Substitutions in a nanobody modelled against a minor tail protein

The target is a minor tail protein, or possibly one domain of it. The site is a surface of β-strands and adjoining loops, with both hydrophobic and acidic side chains. The binder is a 118-residue nanobody, numbered sequentially rather than by an antibody convention.

Target sequence: MSRRLPASDPRVVGGTYFSGYWRMEYVVLEMDTVGDLTWFTVGWQDDRITTHCTAWDPRRDRVISQPSP

Starting nanobody: QVQLQESGGGLVQAGGSLRLSCAASGSISSILLTGWYRQAPGKEREFVAAISSRGNTAYADSVKGRFTISRDNAKNTVYLQMNSLKPEDTAVYYCAVVLKSNLSLLYWGQGTQVTVSS

The predicted pose of the binder on its target:
Amino acid sequence: MSRRLPASDPRVVGGTYFSGYWRMEYVVLEMDTVGDLTWFTVGWQDDRITTHCTAWDPRRDRVISQPSP
Amino acid sequence: QVQLQESGGGLVQAGGSLRLSCAASGSISSILLTGWYRQAPGKEREFVAAISSRGNTAYADSVKGRFTISRDNAKNTVYLQMNSLKPEDTAVYYCAVVLKSNLSLLYWGQGTQVTVSS
Repeated sequence: MSRRLPASDPRVVGGTYFSGYWRMEYVVLEMDTVGDLTWFTVGWQDDRITTHCTAWDPRRDRVISQPSP
Repeated sequence: QVQLQESGGGLVQAGGSLRLSCAASGSISSILLTGWYRQAPGKEREFVAAISSRGNTAYADSVKGRFTISRDNAKNTVYLQMNSLKPEDTAVYYCAVVLKSNLSLLYWGQGTQVTVSS
């Protein structure tokens, strides 16, 4: 299996997560993969919209809710 | 309880313009942000643009410079101005809202068809 696969990253469009780095909840509006990076456009609980390629940190980040499969 | 009504779709020649409207009613004070998504036949629904209640915006790369999202607070309406339209913009366009309380992307309009002919 490839070490570059993001299997541990649970994020999907429409999912709601907690960022340990930002200490805030967000919803994923878009995911766009360019080369090796996945860019996330997110809406924050404090009314901001930003775009990041921040990796999932399973020690600090949490899944709040996700769309049903 | 938020209800959304899209309007403004239609048939337009390539290079043309359209303005879509998303009128919101009901518990509108609970809205954190409003977004536009689109879905072409045989493709997954994709993000187009979003605007937060404080006016922050984001756009998909494929529409930057051509589309503008804006908000008229007096009318509780979010607009998508679409300029320099291309055949690949052909899709059903949906507005959606995210609520402050649960950050849920579950409130969708019925969609409005945009068809761009070459």

All structures and outcomes here come from prediction, not from experiment. Each mutant is compared with the template, meaning the best design so far.

In the starting model, nanobody CDR1 touches target Leu29, Asp47 and Ile49, CDR2 gathers around Asp47, and CDR3 lies against target Gly14, Thr16, Glu25 to Val27 and Gln45. Framework Tyr37 and Phe47 meet target Leu29.

S104G, in CDR3, lowers predicted affinity. Ser104 has no stable target contact, yet the mutant cannot be placed reliably. Glycine may make the loop too flexible.

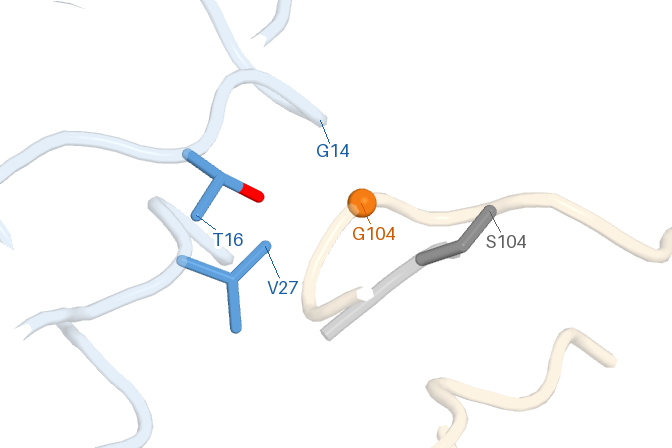
S104G near target Gly14, Thr16 and Val27, with the old side chain gray, the new one orange and target residues blue. Here and below, any dashes link polar atoms that lie close in one sampled model; the text counts only contacts that most of the models share.

L103R/L105I, in CDR3, comes out far behind in the prediction. Leu103 lies against target Thr16, Glu25, Tyr26 and Gln45, with a backbone hydrogen bond to Thr16, and Leu105 touches target Gly14. The mutant's pose is uncertain. Added charge or altered branching could each spoil the fit.

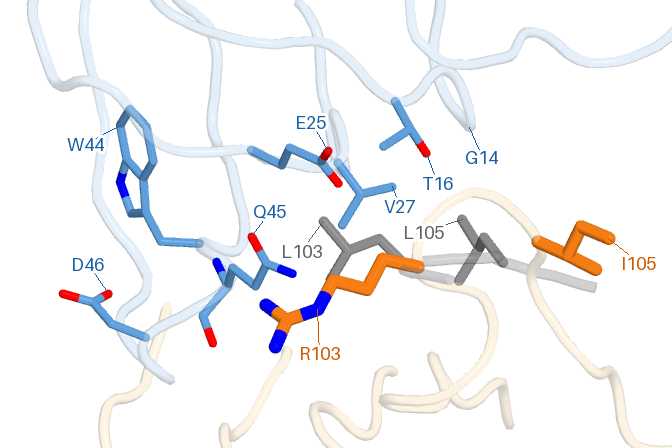
L103R/L105I laid onto the template's pose, near target Gly14, Thr16, Glu25 and Gln45.

S52N/S53G, in CDR2, is predicted to destabilize the complex greatly. Both serines hydrogen bond to target Asp47, and Ser52 also touches Ile49. No dependable pose emerges, perhaps because the pair removes two small hydroxyl groups suited to this polar spot.

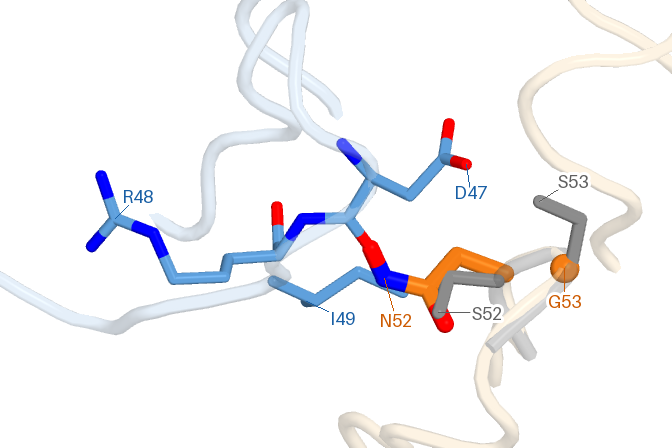
S52N/S53G beside target Asp47, Arg48 and Ile49.

With L33P/R54S, predicted affinity is much lower. Leu33 in CDR1 covers target Leu29 and Ile49, while Arg54 in CDR2 rests on target Asp47 and bonds to it through the backbone. The mutant has no clear placement. Proline may distort CDR1, and serine gives up a favorable positive charge.

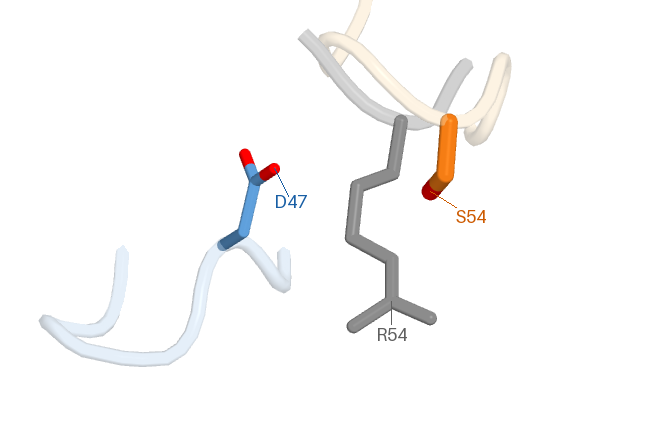
R54S laid onto the template's pose, beside target Asp47.

L32V/L103F falls far behind in the prediction. It shortens the CDR1 leucine touching target Asp47 and enlarges the CDR3 leucine beside target Tyr26. The pose is unreliable, and although both residues stay hydrophobic, either new shape may fit poorly.

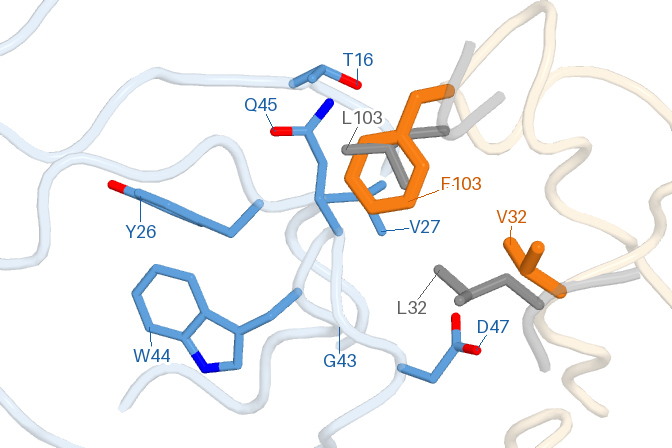
L32V/L103F near target Thr16, Tyr26, Trp44, Gln45 and Asp47.

N56S/L103V lowers predicted affinity. Asn56 in CDR2 only grazes target Asp47 to Ile49, whereas Leu103 is well packed. Valine's shorter reach is thus a plausible cause, but the paired substitutions and an uncertain pose leave this open.

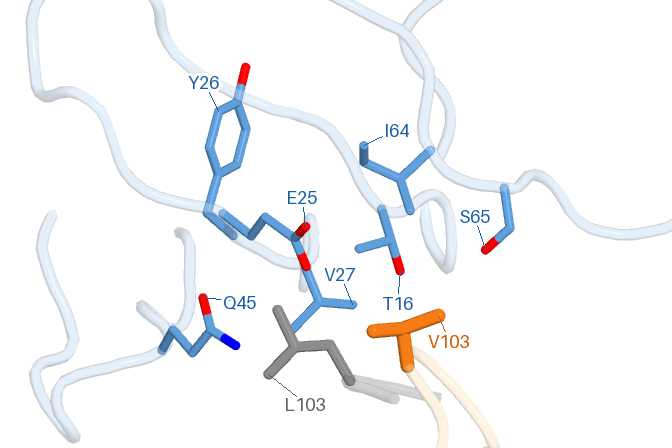
L103V laid onto the template's pose, near target Thr16, Glu25, Tyr26 and Gln45.

S53N, in CDR2, raises predicted affinity and becomes the template. Asn53 keeps the backbone hydrogen bond to target Asp47 but lacks serine's side-chain bond, and the bond from nanobody Leu103 to target Thr16 also disappears. These losses do not explain the gain.

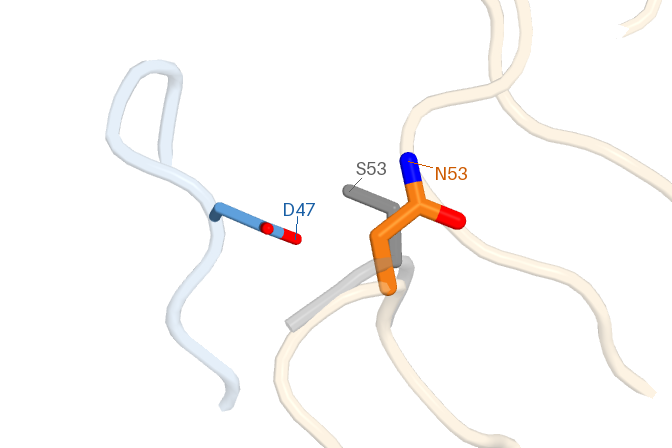
S53N beside target Asp47.

N56D/L106F is predicted to stabilize the complex and is carried forward. Asp56 keeps the contact that Asn56 has with target Ile49 in this template and adds a hydrogen bond to its backbone. In CDR3, Leu106 has no lasting contact, but Phe106 reaches target Gly14 and Val27, where the lack of a side chain on glycine plausibly leaves room for a ring. Nanobody Ser104 gains hydrogen bonds to target Thr16 and Ser65. Meanwhile, Leu33 leaves target Ile49, and Asn53 and Arg54 lose their backbone bonds to Asp47. Either substitution could account for the net gain.

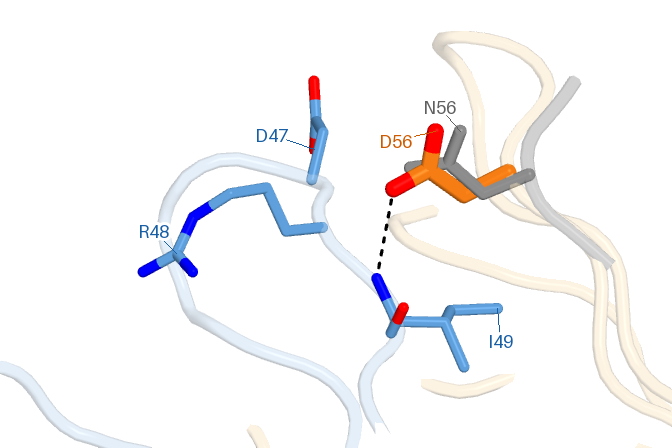
N56D near target Asp47, Arg48 and Ile49.

N53S/L105V comes out ahead in the prediction and is the new template. Asn53 now only brushes target Asp47, and the restored serine hydrogen bonds to it. Neither residue at CDR3 position 105 holds a target contact, and Ser104 loses its bond to target Ser65. The regained bond may help, although Val105 could act through loop shape.

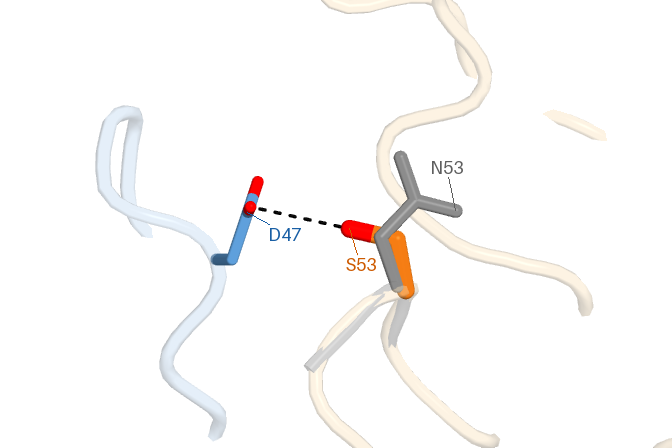
N53S beside target Asp47.

For R54N/D56M, in CDR2, predicted affinity is lower. Arg54 lies against target Asp47 and Arg48, while Asn54 keeps only Asp47, adding a bond to its backbone. Met56 touches target Arg48 but gives up Asp56's packing and hydrogen bond at Ile49. The new contacts apparently do not repay the lost contacts and charges.

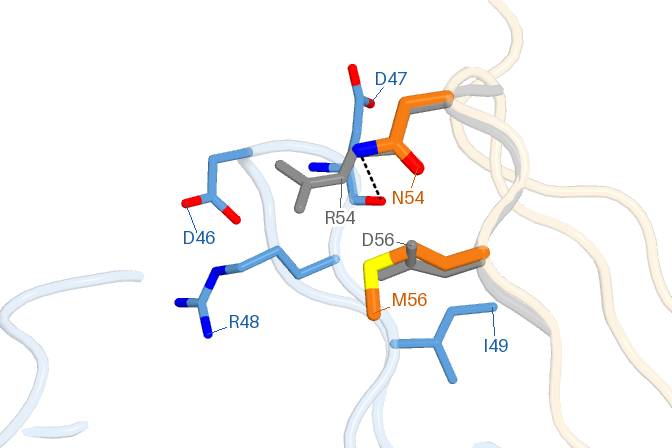
R54N/D56M near target Asp46 to Ile49.

K100Y/L103H, in CDR3, is predicted to destabilize the complex markedly. Lys100 forms a salt bridge with target Asp47 in the template, which Tyr100 exchanges for a hydrogen bond and packing at Gln45. His103 bonds to target Glu25 and touches Ile64, abandoning leucine's packing on Glu25, Tyr26 and Gln45. Among other shifts, nanobody Leu32 leaves Asp47. The new polar contacts seem poor substitutes for an ion pair and a fitted leucine.

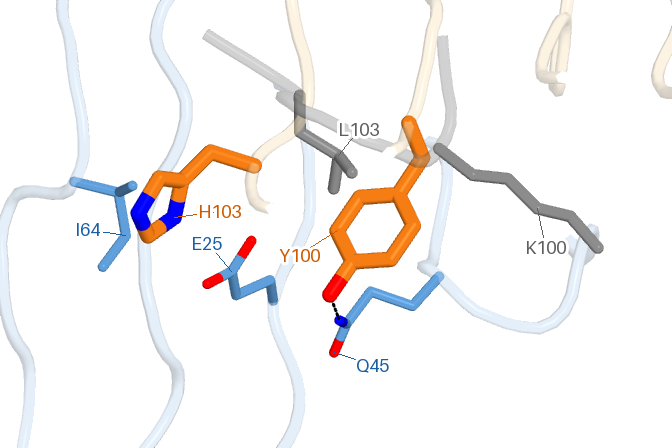
K100Y/L103H near target Glu25, Gln45 and Ile64, with the template laid onto the new pose.

L33G, in CDR1, sharply lowers predicted affinity. Glycine removes the side chain that covers target Leu29, and no trustworthy pose remains. This single substitution suggests that the hydrophobic contact matters, though loop flexibility may contribute.

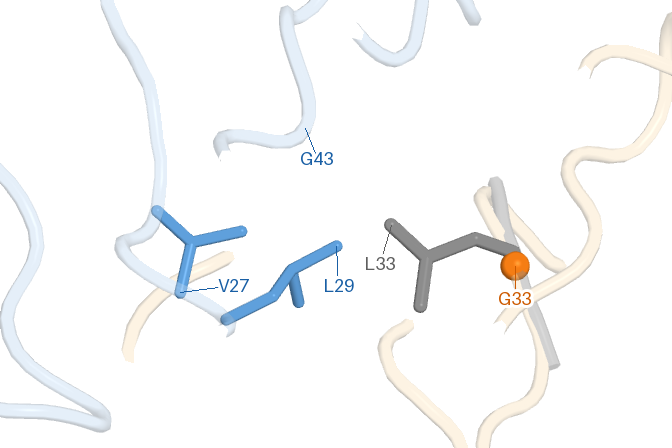
L33G near target Val27, Leu29 and Gly43.

I51V, in CDR2, leaves predicted affinity essentially unchanged, and the template stands. Both residues only skim target Ile49, so losing a methyl group probably costs little.

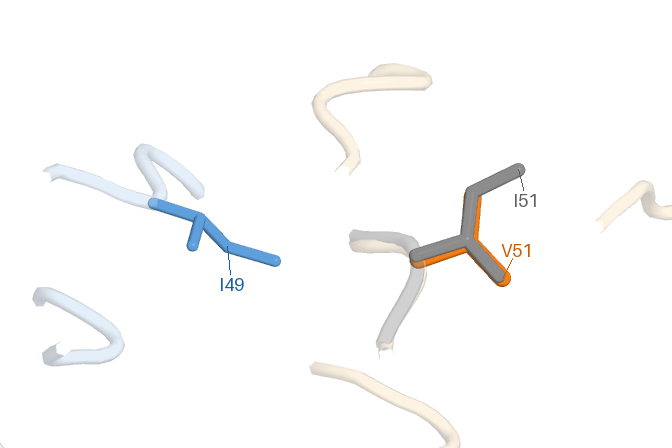
I51V beside target Ile49.

R54Y/D56S comes out behind in the prediction. Tyr54 retains arginine's contact with target Asp47 but not Arg48, while Ser56 preserves both the packing and the backbone bond at Ile49. Nanobody Phe47 and Phe106 gain contacts with target Thr41 and Leu29, respectively. The deficit may reflect lost charge pairing, since both new residues are neutral beside an acidic and a basic target residue.

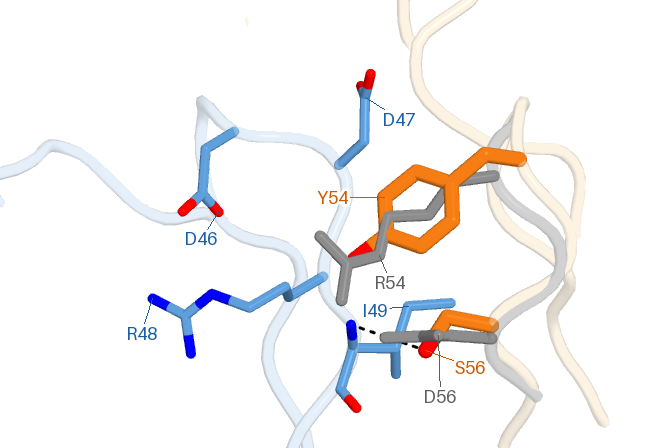
R54Y/D56S near target Asp46 to Ile49.

L32Y/L103V gives much lower predicted affinity. Leu32 sits against target Trp44, Gln45 and Asp47, which the bulkier tyrosine meets only lightly. Val103 leaves target Glu25, Tyr26 and Gln45 and merely grazes Ser65. Nanobody Leu33 gains contacts with target Gly43 and Ile49, evidently too little to offset two loosened leucine sites.

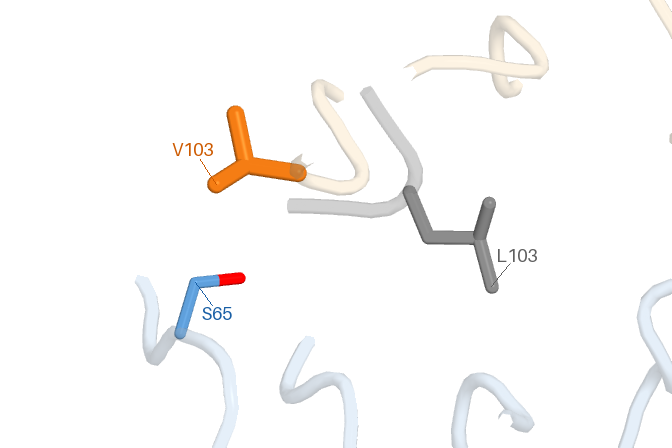
L103V near target Ser65, with the template laid onto the new pose.

L103N is predicted to destabilize the complex severely. Asn103 keeps none of leucine's contacts with target Glu25, Tyr26 and Gln45, and added packing by nanobody Ser52, Val98 and Ser104 does not compensate. Because the two side chains are similar in size, this single substitution points to a need for nonpolar surface.

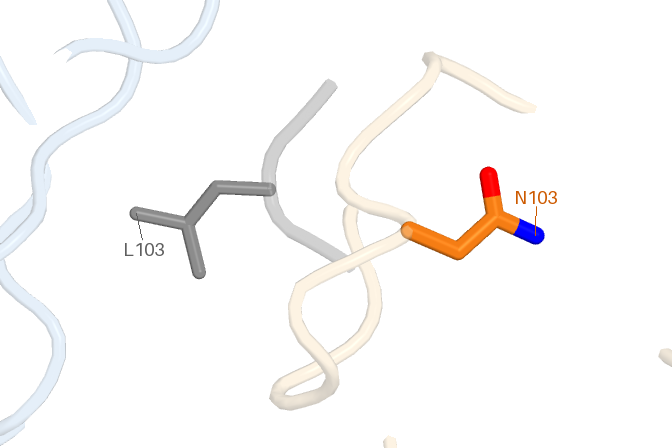
L103N with the template laid onto the new pose and no target residue close enough to draw.

D56S/F106R ends up far behind in the prediction. It replaces the aspartate bonded to target Ile49 and the ring on target Gly14 and Val27, and the pose becomes uncertain. Since Ser56 can keep the Ile49 contacts, as in R54Y/D56S, arginine on a nonpolar patch is the likelier cause, though it is not tested alone.

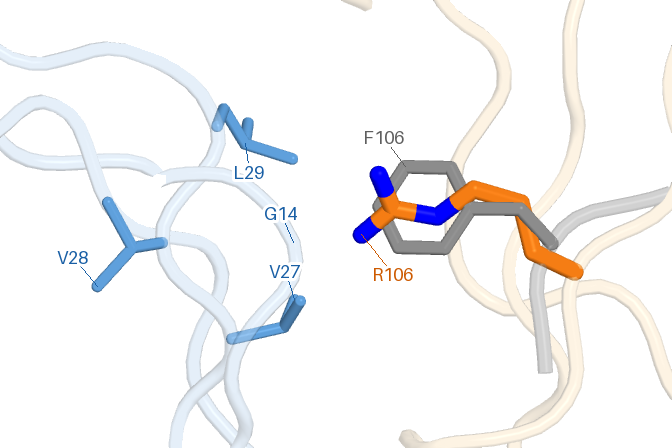
F106R near target Gly14, Val27, Val28 and Leu29.

With S53R, predicted affinity is about the same, and the template is kept. Arginine trades serine's hydrogen bond to target Asp47 for packing against it, and nanobody Phe106 gains a contact with target Leu29. These changes may roughly cancel.

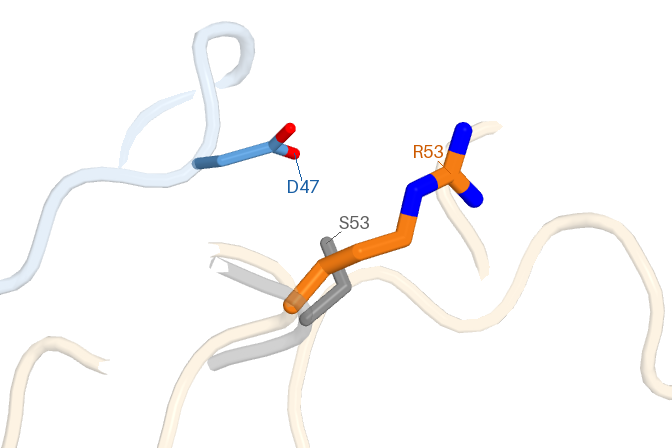
S53R beside target Asp47.

The best design overall carries N56D/L105V/L106F, with position 53 back to serine. It comes out far ahead of the start in the prediction, and its modelled interface is moderately confident.

Final nanobody: QVQLQESGGGLVQAGGSLRLSCAASGSISSILLTGWYRQAPGKEREFVAAISSRGDTAYADSVKGRFTISRDNAKNTVYLQMNSLKPEDTAVYYCAVVLKSNLSVFYWGQGTQVTVSS

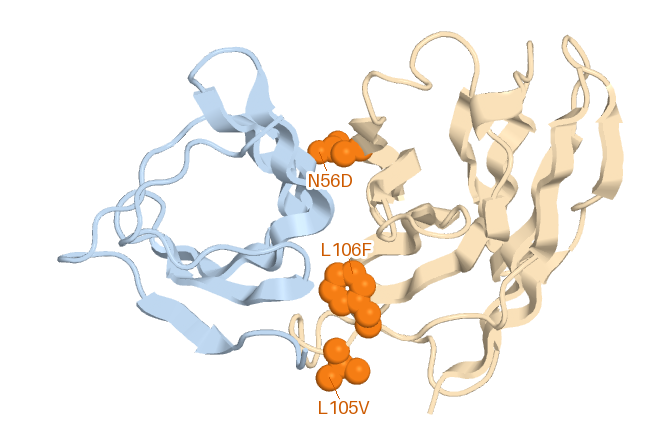
The final complex, with the target pale blue, the nanobody pale orange and side chains that differ from the start as orange spheres.

The predictions favor a binder that combines fitted hydrophobic side chains with polar contacts around target Asp47. The clearest preferences, each supported by a single substitution, are for Leu103 against target Glu25, Tyr26 and Gln45, and Leu33 over target Leu29. Paired substitutions also support Leu32 beside target Trp44 and Gln45, and Phe106 over target Gly14 and Val27. Framework Tyr37 and Phe47 stay on target Leu29 but are not varied.

Around target Asp47, the favored arrangement has hydrogen bonds from Ser52 and Ser53, packing from Arg54 and a salt bridge from Lys100. Asp56 bonds to the backbone of target Ile49, and Ser104 to target Thr16. Position 53 tolerates serine, asparagine or arginine, and position 51 accepts valine. The predictions argue against glycine at 33 or 104 and a polar residue at 103. With less certainty, they also disfavor reshaping the leucines at 32 and 103, removing the positive charge at 54 or 100, and placing a charge at 106.